# Reading an antibody's grip on YhbY, one mutation at a time

## What surface does the binder cover?

The binder, an antibody Fv with a heavy and a light chain, covers a patch of mixed character: a helical face with small greasy residues, a strand surface studded with lysines, and a loop near the end of the chain. The target is the ribosome assembly RNA-binding protein YhbY from Clostridiales bacterium.

Target sequence: MLTAQNRAVLKGIATNLKDLVFVGKEGVTDNVITQVNDNLFAHELIKIKVQRSVNDEIKQIANTLAEKCDAEVVSIIGSKILLYKYTSKPKFNHLI

Starting binder, heavy and light chains: VH: EVQLQQPGPVLVKPGASVRMSCKASGYTSTNIFLNWVKQSHGKSLEWIGIIYSSYDETKYNQKFKGKATLTVDTSSSTAYMELNSLTSEDSAVYYCTRRLVNLDVDSLMAYWGQGTSVTVSS VL: DVVLTQTPLSLPVNIGDQASISCKSTKSLVSEFGINLLDWYLQKPGQSPQLLIYLARNRASGVPDRFSGSGSGTDFTLKISRVEAEDLGVYYCFQGLNSGTFGSGTKLEIK

The two are predicted to dock like this:
Amino acid sequence: MLTAQNRAVLKGIATNLKDLVFVGKEGVTDNVITQVNDNLFAHELIKIKVQRSVNDEIKQIANTLAEKCDAEVVSIIGSKILLYKYTSKPKFNHLI
Amino acid sequence: EVQLQQPGPVLVKPGASVRMSCKASGYTSTNIFLNWVKQSHGKSLEWIGIIYSSYDETKYNQKFKGKATLTVDTSSSTAYMELNSLTSEDSAVYYCTRRLVNLDVDSLMAYWGQGTSVTVSS
Amino acid sequence: DVVLTQTPLSLPVNIGDQASISCKSTKSLVSEFGINLLDWYLQKPGQSPQLLIYLARNRASGVPDRFSGSGSGTDFTLKISRVEAEDLGVYYCFQGLNSGTFGSGTKLEIK
Repeated sequence: MLTAQNRAVLKGIATNLKDLVFVGKEGVTDNVITQVNDNLFAHELIKIKVQRSVNDEIKQIANTLAEKCDAEVVSIIGSKILLYKYTSKPKFNHLI
Repeated sequence: EVQLQQPGPVLVKPGASVRMSCKASGYTSTNIFLNWVKQSHGKSLEWIGIIYSSYDETKYNQKFKGKATLTVDTSSSTAYMELNSLTSEDSAVYYCTRRLVNLDVDSLMAYWGQGTSVTVSS
Repeated sequence: DVVLTQTPLSLPVNIGDQASISCKSTKSLVSEFGINLLDWYLQKPGQSPQLLIYLARNRASGVPDRFSGSGSGTDFTLKISRVEAEDLGVYYCFQGLNSGTFGSGTKLEIK
């Protein structure tokens, strides 16, 4: 479980990062889950953009992705989800 | 403890280019998060840009676009900055810096290189 | 472009005094995630800068508790509760919200 301090640091890092995964009108598909897993392995911290048409379900989308990918939700705000997962990638400089 | 190693002073001619390195001592890493900062003698600090190698992402201060190029060699865990078309106004100390969380105390630590002094003279 | 204005530019003090430095931004430094992207650095004579405060209020590792940061949005303050000789140097605020910017600096010096 992330501490409040760790969440603040991760939010600082993420502020200027690009969105790496997009969730469209079909919601959380197998392809989205694969993209999230691949990007968490590569980066630990990813920013996900949710399309306006499904933004009313953004909390459910975030919780589903966190569960399916064994990740933690760092923040949900506006149309964006910030996810974190410690990577097993060799020789990776961990963010926290 | 991580230390950022930067080369010693360089003297270059106007119009030339210079490429300087920034290497973390003591380990090899697949990702590099580094800021570059300029300080002209007796003046304040200027942010040049940041490179996030794992995201393949580089951002520049608009003032330095076209002047500075930030790159990374992940196989050697070395970041580079190249300055082109040098003039006397590029004479400065150039720092690299990064931040890490110190998990033992749940707090942030910043690392700065000692700086590379660049002198541009005719 | 974001401009950071520090006041005062020079701050003479006696050892043991409280010191206070202001940093004001032309734009809000609150990120899309609700955090203030404002840091404070100290550069001692002849040294590289060192981080004191990050995200407006958090002390960096190894920084004594006599240093504190406060403020939000556009107005930020660094305080030193009791100045010591090792605190002398130039203090800079830095914003990282959009194309990073340093303030002009505040020189803390002995009267």

Residues are numbered sequentially along each chain. On the target, the helices offer A8, V9, K11 and T15, the strands K47, I77 and K80, and the loops L17, K91, N93 and I96.

In the starting model, light F33 in CDR-L1 nestles among K11, A14, T15, K47, S75, I77 and L82, and its neighbor light E32 forms salt bridges with K47 and K80. Heavy Y55 in CDR-H2 covers L17, L20 and H43, while heavy T30 in CDR-H1 bonds with K91.

## How do we know what binds?

We don't, in the laboratory sense: every structure here is modelled, and every verdict on binding comes from a computed interface score, not a measurement. Each step below is compared with the running best, the design that later mutations build on.

## Step 1: heavy L100D and heavy V101Y

Hypothetically, would heavy L100D with heavy V101Y make this binder worse at binding the target, or better?

Prediction: Worse. The running best stays as it is. Both positions sit in CDR-H3. L100 has only a slight contact with the target's H94, and D100 has no lasting one. V101 lies against V9 and I96, whereas Y101 rests on N93 instead. The likely cost is the lost greasy contact with V9 and I96, though the pair can't be separated.

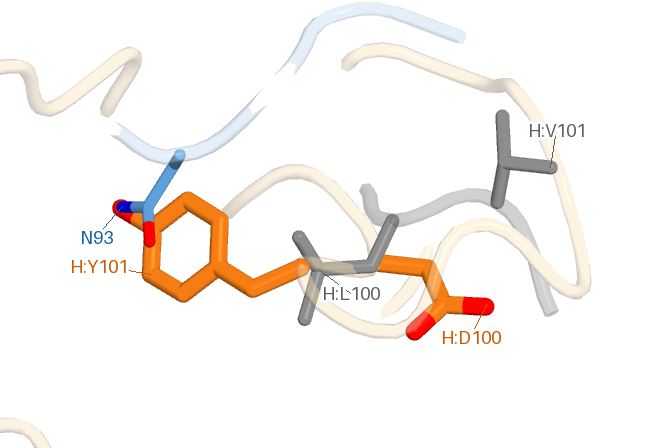
Heavy V101Y and L100D near target N93, with the old side chains gray, the new ones orange and the target blue; the old binder is laid onto the new pose. These views use one predicted model apiece and draw its polar contacts as dashes; a bond that most other predictions lack is treated as absent in the text.

## Step 2: heavy D106N and light L37Q

Does the variant with heavy D106N and light L37Q outperform the running best at binding?

Prediction: No, it underperforms, and the running best is kept. In CDR-H3, D106 hydrogen-bonds to T3 and lies against Q5; N106 keeps only a bond from its own backbone to Q5. In CDR-L1, L37 rests on T15, and Q37 adds a hydrogen bond there. Yet light S31 loses its bond to T15, and light F33 its contact with it. Perhaps the new polar group gains its bond at its neighbors' expense; which mutation matters more is unknown.

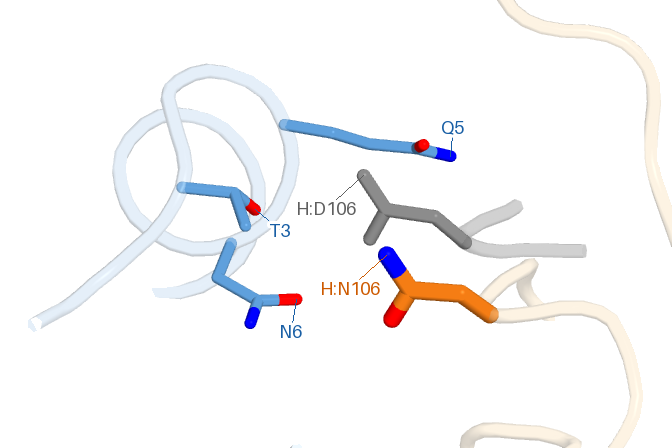
Heavy D106N beside target residues T3, Q5 and N6.

## Step 3: light L37F and light Y54F

How does combining light L37F with light Y54F change affinity for the target?

Prediction: Probably lowers it, and by a large margin, so the running best is unchanged. Before the change, L37 in CDR-L1 rests on T15, and Y54, a framework residue, hydrogen-bonds to Q5. The variant's modelled pose is too uncertain for its new contacts to be read. One plain inference is available: phenylalanine lacks tyrosine's hydroxyl, so F54 can't replace the side-chain bond to Q5. The part played by L37F stays open.

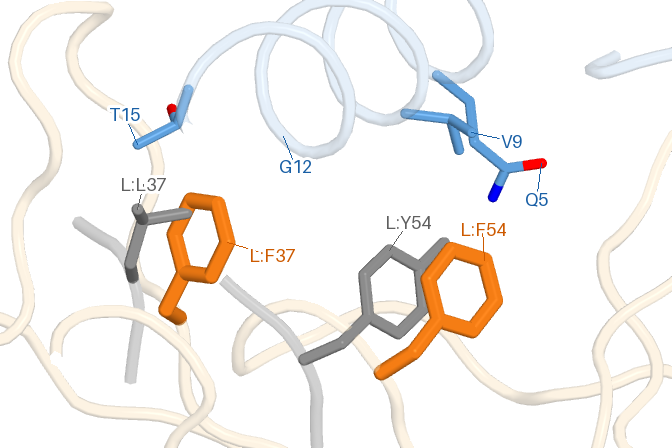
Light L37F and Y54F with target residues Q5, V9, G12 and T15.

## Step 4: heavy Y52I, Y55Q, L103V and D106N

Statement: heavy Y52I, Y55Q, L103V and D106N together would impair recognition of the target. True?

Prediction: Not true; recognition stays about steady, and the running best is retained. In CDR-H2, I52 leaves L17 for N16, and Q55 keeps L17 and H43 but gives up L20, trading a bond to the backbone of L45 for bonds with K18. In CDR-H3, V103 has a weaker hold on I96 than L103, and N106 loses D106's contacts with T3 and Q5. Heavy F33 gains I13, while light S31 and F33 lose T15. Gains and losses may roughly cancel, which hides the effect of any single mutation.

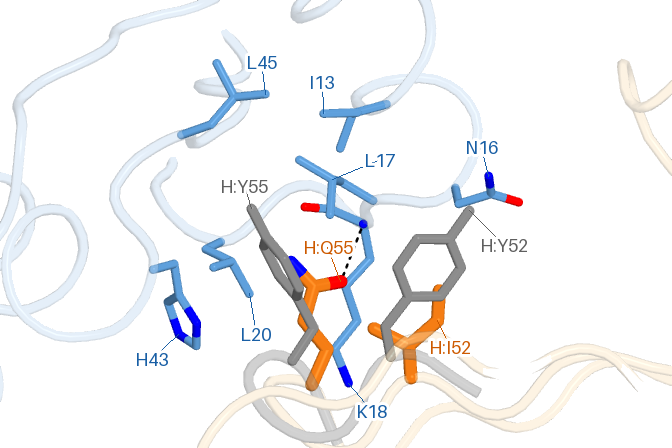
Heavy Y55Q and Y52I near target residues I13, N16, L17, K18, L20, H43 and L45.

## Step 5: heavy S54N, D104E, D106N and light I35V

Are heavy S54N, D104E and D106N, joined by light I35V, likely to strengthen binding?

Prediction: Yes, likely, and by a large margin; this variant becomes the running best. In CDR-H2, S54 bonds to H43 through its backbone alone, while N54 adds a side-chain hydrogen bond and lies against the same histidine. In CDR-L1, V35 keeps K11 and also reaches A8. In CDR-H3, E104 makes no lasting contact, as D104 did not, and N106 retains only light touches on Q5 and N6. Light N98 gains a backbone bond to N16, while heavy L103 loses I96. Asparagine's polar amide suits H43, which may contribute, but the four mutations share the credit.

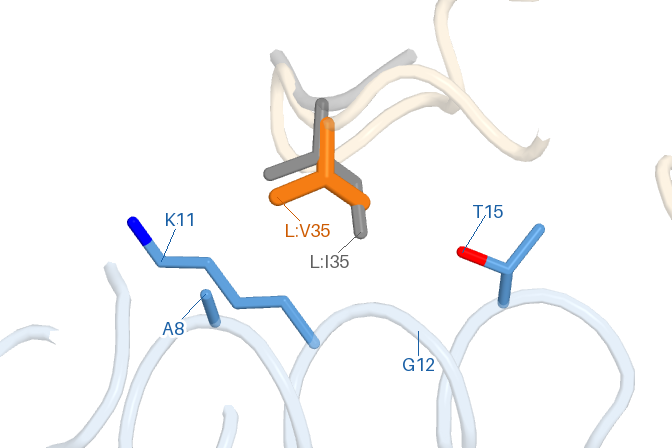
Light I35V with target residues A8, K11, G12 and T15.

## Step 6: heavy Y55G and heavy N106S

Rate heavy Y55G plus heavy N106S as positive, negative or null for affinity.

Prediction: Negative, most likely; the running best stands. In CDR-H2, Y55 covers L17, L20 and H43 and bonds to the backbone of L45; G55 does none of this. In CDR-H3, S106 settles against V9. Elsewhere, heavy E57 gains a salt bridge with K18, but heavy N54 loses its side-chain bond to H43. Glycine has no side chain with which to cover the patch, a likely part of the loss.

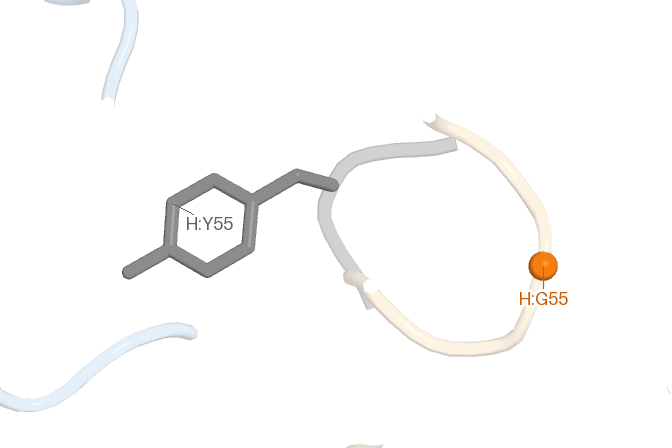
Heavy Y55G, with the old binder laid onto the new pose and no target residue close enough to be drawn.

## Step 7: heavy V101Y and light G96S

Hypothetically, would heavy V101Y with light G96S make this binder worse at binding the target, or better?

Prediction: Better, and the variant becomes the running best. In CDR-H3, V101 touches I96, while Y101 spreads over N6, V9 and I96. In CDR-L3, S96 keeps the backbone bond to N16 that G96 makes. Heavy F33 gains L95 and heavy N54 gains F92, though heavy N31 gives up F92 and N93. Tyrosine's larger ring probably helps by covering more surface, but G96S was not tested apart from it.

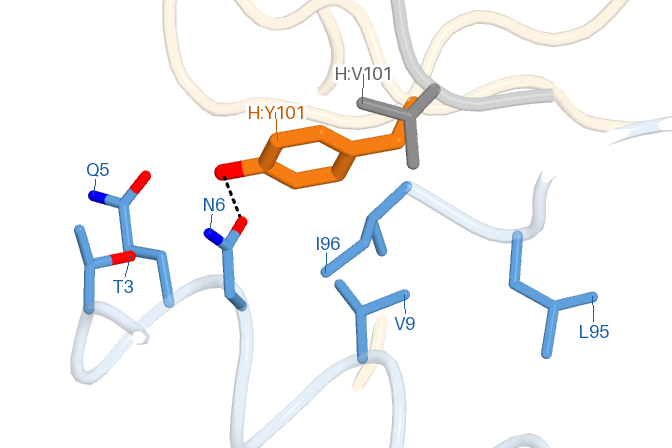
Heavy V101Y among target residues T3, Q5, N6, V9, L95 and I96.

## Step 8: heavy S29L and heavy Y55F

Does the variant with heavy S29L and heavy Y55F outperform the running best at binding?

Prediction: No, it underperforms, and the running best remains. In CDR-H1, S29 only grazes K91 and N93, and L29 only N93. In CDR-H2, F55 still covers L20 and H43 but loses L17 and the side-chain bonds to the backbones of H43 and L45. The missing hydroxyl explains those lost bonds and probably some of the decline, with S29L an unseparated partner.

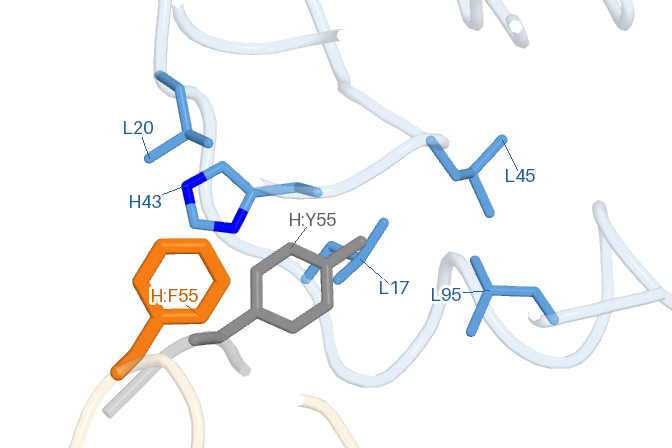
Heavy Y55F near target residues L17, L20, H43, L45 and L95.

## Step 9: heavy S29R and light S31T

How does pairing heavy S29R with light S31T change affinity for the target?

Prediction: Probably lowers it; the running best carries on unchanged. In CDR-H1, R29 reaches more of the loop than S29 does, but only lightly, at K91, F92, N93 and H94. In CDR-L1, T31 keeps both the hydrogen bond and the contact S31 has with T15, yet neighboring light F33 loses T15 and I77. Placing positive arginine near positive K91 may be unfavorable, although the pairing leaves the cause uncertain.

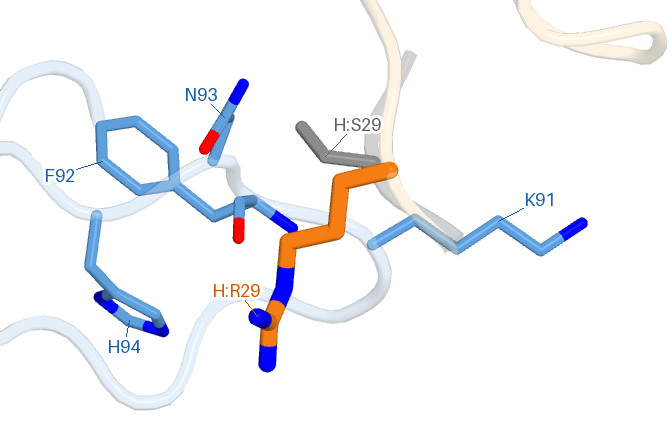
Heavy S29R near target residues K91, F92, N93 and H94.

## Step 10: heavy T30E, N54T, Y101N and light F33W

Statement: heavy T30E, N54T and Y101N with light F33W would impair recognition of the target. True?

Prediction: True, recognition would be impaired, and severely; the running best is kept. In CDR-H1, E30 gains a salt bridge with K89. In CDR-H2, T54 bonds to H43 and to the backbone of A42, but gives up F92. In CDR-H3, N101 swaps N6, V9 and I96 for N93. In CDR-L1, W33 gains K80 but loses A14 and T15. Smaller, polar N101 probably covers the greasy residues less well, yet no single mutation can be blamed.

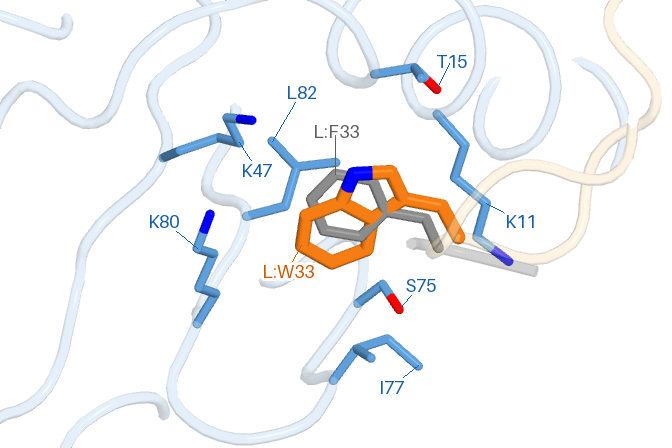
Light F33W among target residues K11, T15, K47, S75, I77, K80 and L82.

## Step 11: heavy Y101V and light S31D

Is heavy Y101V, together with light S31D, likely to strengthen binding?

Prediction: No, it probably weakens it by a large margin, leaving the running best in place. In CDR-H3, V101 keeps V9 and I96 but loses N6, as expected of a smaller side chain. In CDR-L1, D31 keeps S31's bond and contact with T15, while light F33 loses its own contact there. These modest changes don't fully explain so large a drop.

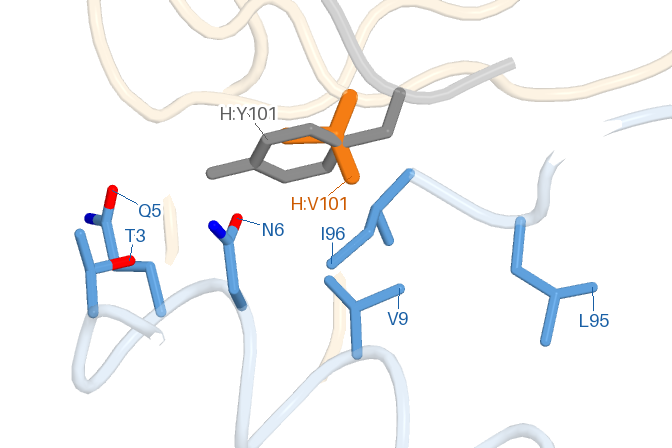
Heavy Y101V among target residues T3, Q5, N6, V9, L95 and I96.

## Step 12: heavy I32F and light N58Y

Rate heavy I32F plus light N58Y as positive, negative or null for affinity.

Prediction: Positive, most likely, and the variant becomes the running best. In CDR-L2, N58 has no lasting contact, whereas Y58 lies over Q5 and A8. In CDR-H1, I32 only grazes N93, and F32 makes no lasting contact. Heavy N31 regains F92 and N93, while heavy Y101 gives up its contact with N6. The new aromatic surface over A8 is a plausible source of the gain, though I32F could also contribute.

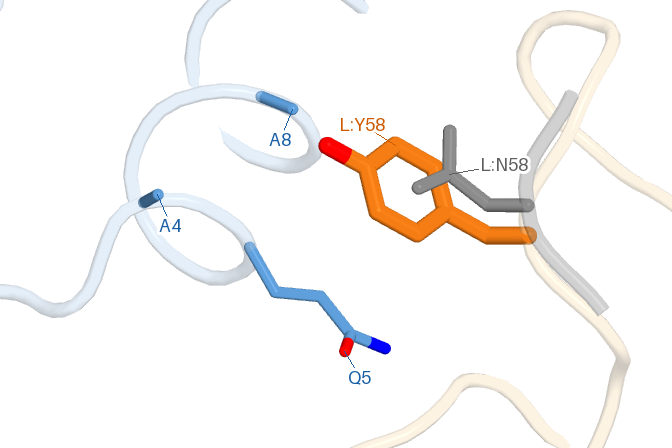
Light N58Y beside target residues A4, Q5 and A8.

## Step 13: heavy T28I and light Y54S, Y58K and S96L

Hypothetically, would heavy T28I with light Y54S, Y58K and S96L make this binder worse at binding the target, or better?

Prediction: Much worse, so the running best is unchanged. Framework Y54 bonds to Q5 and lies against V9; S54 does neither. In CDR-L2, K58 bonds to Q5 and reaches V9 but leaves A8. In CDR-L3, L96 keeps the backbone bond to N16, and in CDR-H1, I28 touches K91 as faintly as T28. Replacing two aromatic side chains probably uncovers part of the helix, but the four mutations act together.

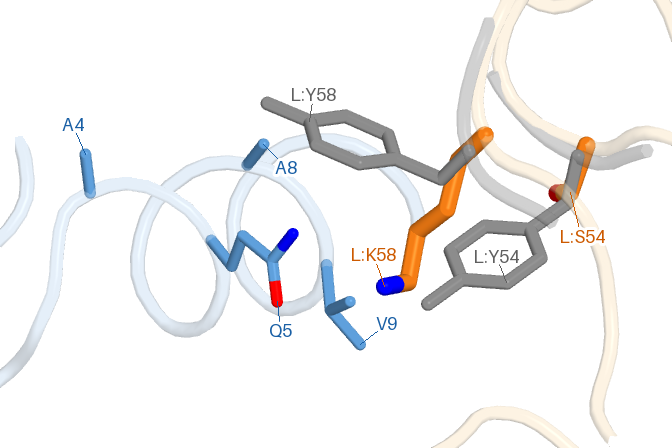
Light Y58K and Y54S near target residues A4, Q5, A8 and V9.

## Step 14: heavy T30N and light F33Y

Does the variant with heavy T30N and light F33Y outperform the running best at binding?

Prediction: No, it underperforms by a wide margin, and the running best holds. In CDR-H1, T30 bonds to K91 through both backbone and side chain; N30 only skims K89, K91 and F92. In CDR-L1, Y33 keeps every neighbor F33 has, but light E32 loses its salt bridge with K80. The added hydroxyl may sit poorly beside greasy I77 and L82, though the lost K91 bonds could matter as much.

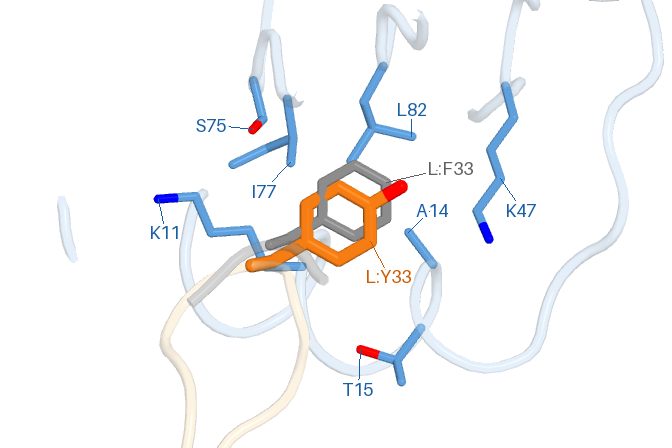
Light F33Y among target residues K11, A14, T15, K47, S75, I77 and L82.

## Step 15: heavy Y52F and heavy Y101G

How does joining heavy Y52F to heavy Y101G change affinity for the target?

Prediction: Probably lowers it, and the running best stays. In CDR-H2, F52 rests on L17 just as Y52 does. In CDR-H3, Y101 bonds to N6 and covers I96, but G101 only brushes N93, H94 and L95. Heavy N106 also loses its backbone bond to Q5. The missing side chain at 101 is the clearer candidate, although Y52F is not cleared.

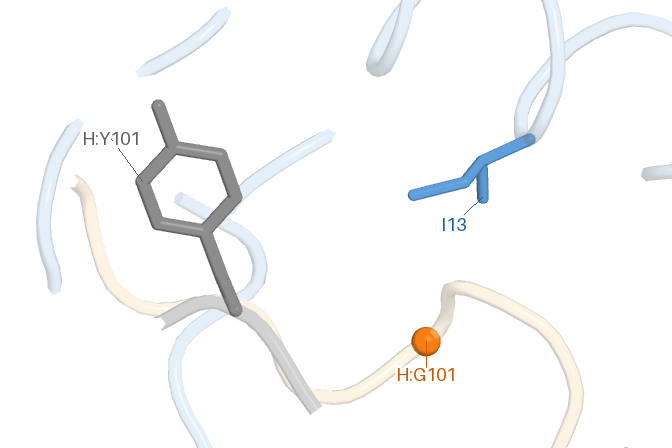
Heavy Y101G near target I13, with the old binder laid onto the new pose.

## Step 16: heavy T28Y and light S31Y

Statement: heavy T28Y and light S31Y together would impair recognition of the target. True?

Prediction: True, recognition would be impaired, and badly; the running best is not replaced. In CDR-H1, T28 grazes K91, while Y28 has no lasting contact. In CDR-L1, Y31 still rests on T15 but loses S31's hydrogen bond to it. The much larger ring may fit poorly where small serine sat, but the two mutations remain entangled.

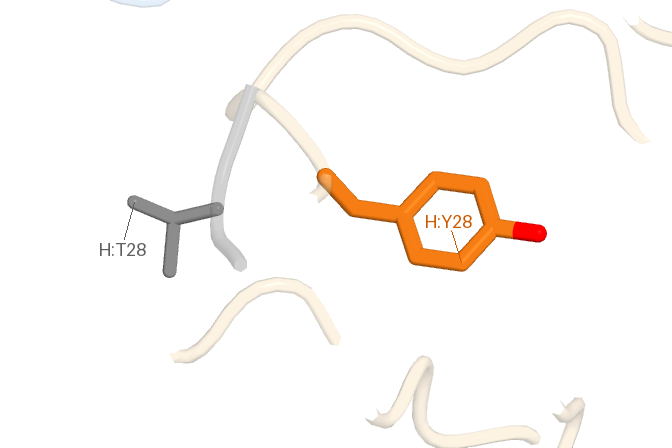
Heavy T28Y, with the old binder laid onto the new pose and no target residue close enough to be drawn.

## Which design finishes best?

The variant from step 12 does, and it is predicted to bind far better than the start. It carries heavy I32F, S54N, V101Y, D104E and D106N, and light I35V, N58Y and G96S.

Final binder, heavy and light chains: VH: EVQLQQPGPVLVKPGASVRMSCKASGYTSTNFFLNWVKQSHGKSLEWIGIIYSNYDETKYNQKFKGKATLTVDTSSSTAYMELNSLTSEDSAVYYCTRRLYNLEVNSLMAYWGQGTSVTVSS VL: DVVLTQTPLSLPVNIGDQASISCKSTKSLVSEFGVNLLDWYLQKPGQSPQLLIYLARYRASGVPDRFSGSGSGTDFTLKISRVEAEDLGVYYCFQSLNSGTFGSGTKLEIK

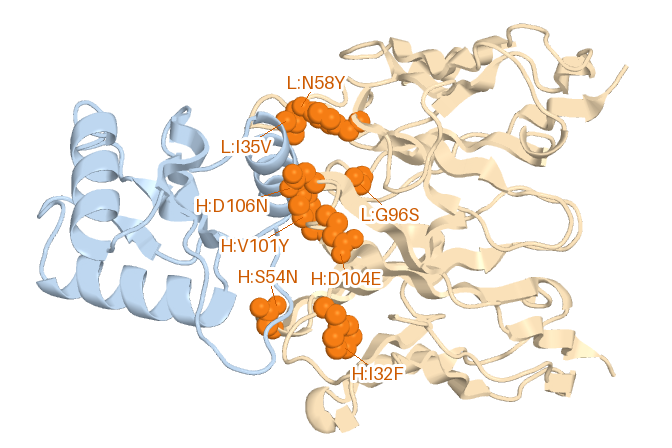
The whole final complex, with the target pale blue, the binder pale orange and the side chains that differ from the start shown as orange spheres.

## What does this target want from a binder?

The predictions favor aromatic side chains over the greasy parts of the patch. Light F33 fills the site between helix and strands, and the sets containing tryptophan or tyrosine there both fall far behind. Heavy Y55 appears to need both ring and hydroxyl: glycine and phenylalanine appear in losing pairs, though glutamine sits in a neutral set. Heavy Y101 gains alongside light G96S, while valine, asparagine and glycine at 101 all appear in losing sets. Yet tyrosine there also loses beside L100D, so its surroundings matter. On the light chain, Y58 suits A8 and Q5 better than lysine seems to, and Y54 is best left alone.

Polar groups are favored where they have a partner. Heavy N54 meets H43, heavy T30 holds K91, and small light S31 bonds to T15; every set that replaces T30 or S31 loses. Light E32 faces K47 and K80, a sensible match of charge, though no step tests it. Greasy light L37 also looks worth keeping.

What to avoid is less certain, because every step combines mutations. Extra acid is no sure gain, even near lysines: heavy T30E and light S31D both belong to badly losing sets. Added positive charge, as in heavy S29R and light Y58K, fares no better. Heavy 28 and 29 touch the target only faintly, and no change tried there accompanies a gain. Heavy N106 has a mixed record, appearing in losing, neutral and winning sets, so it teaches little by itself.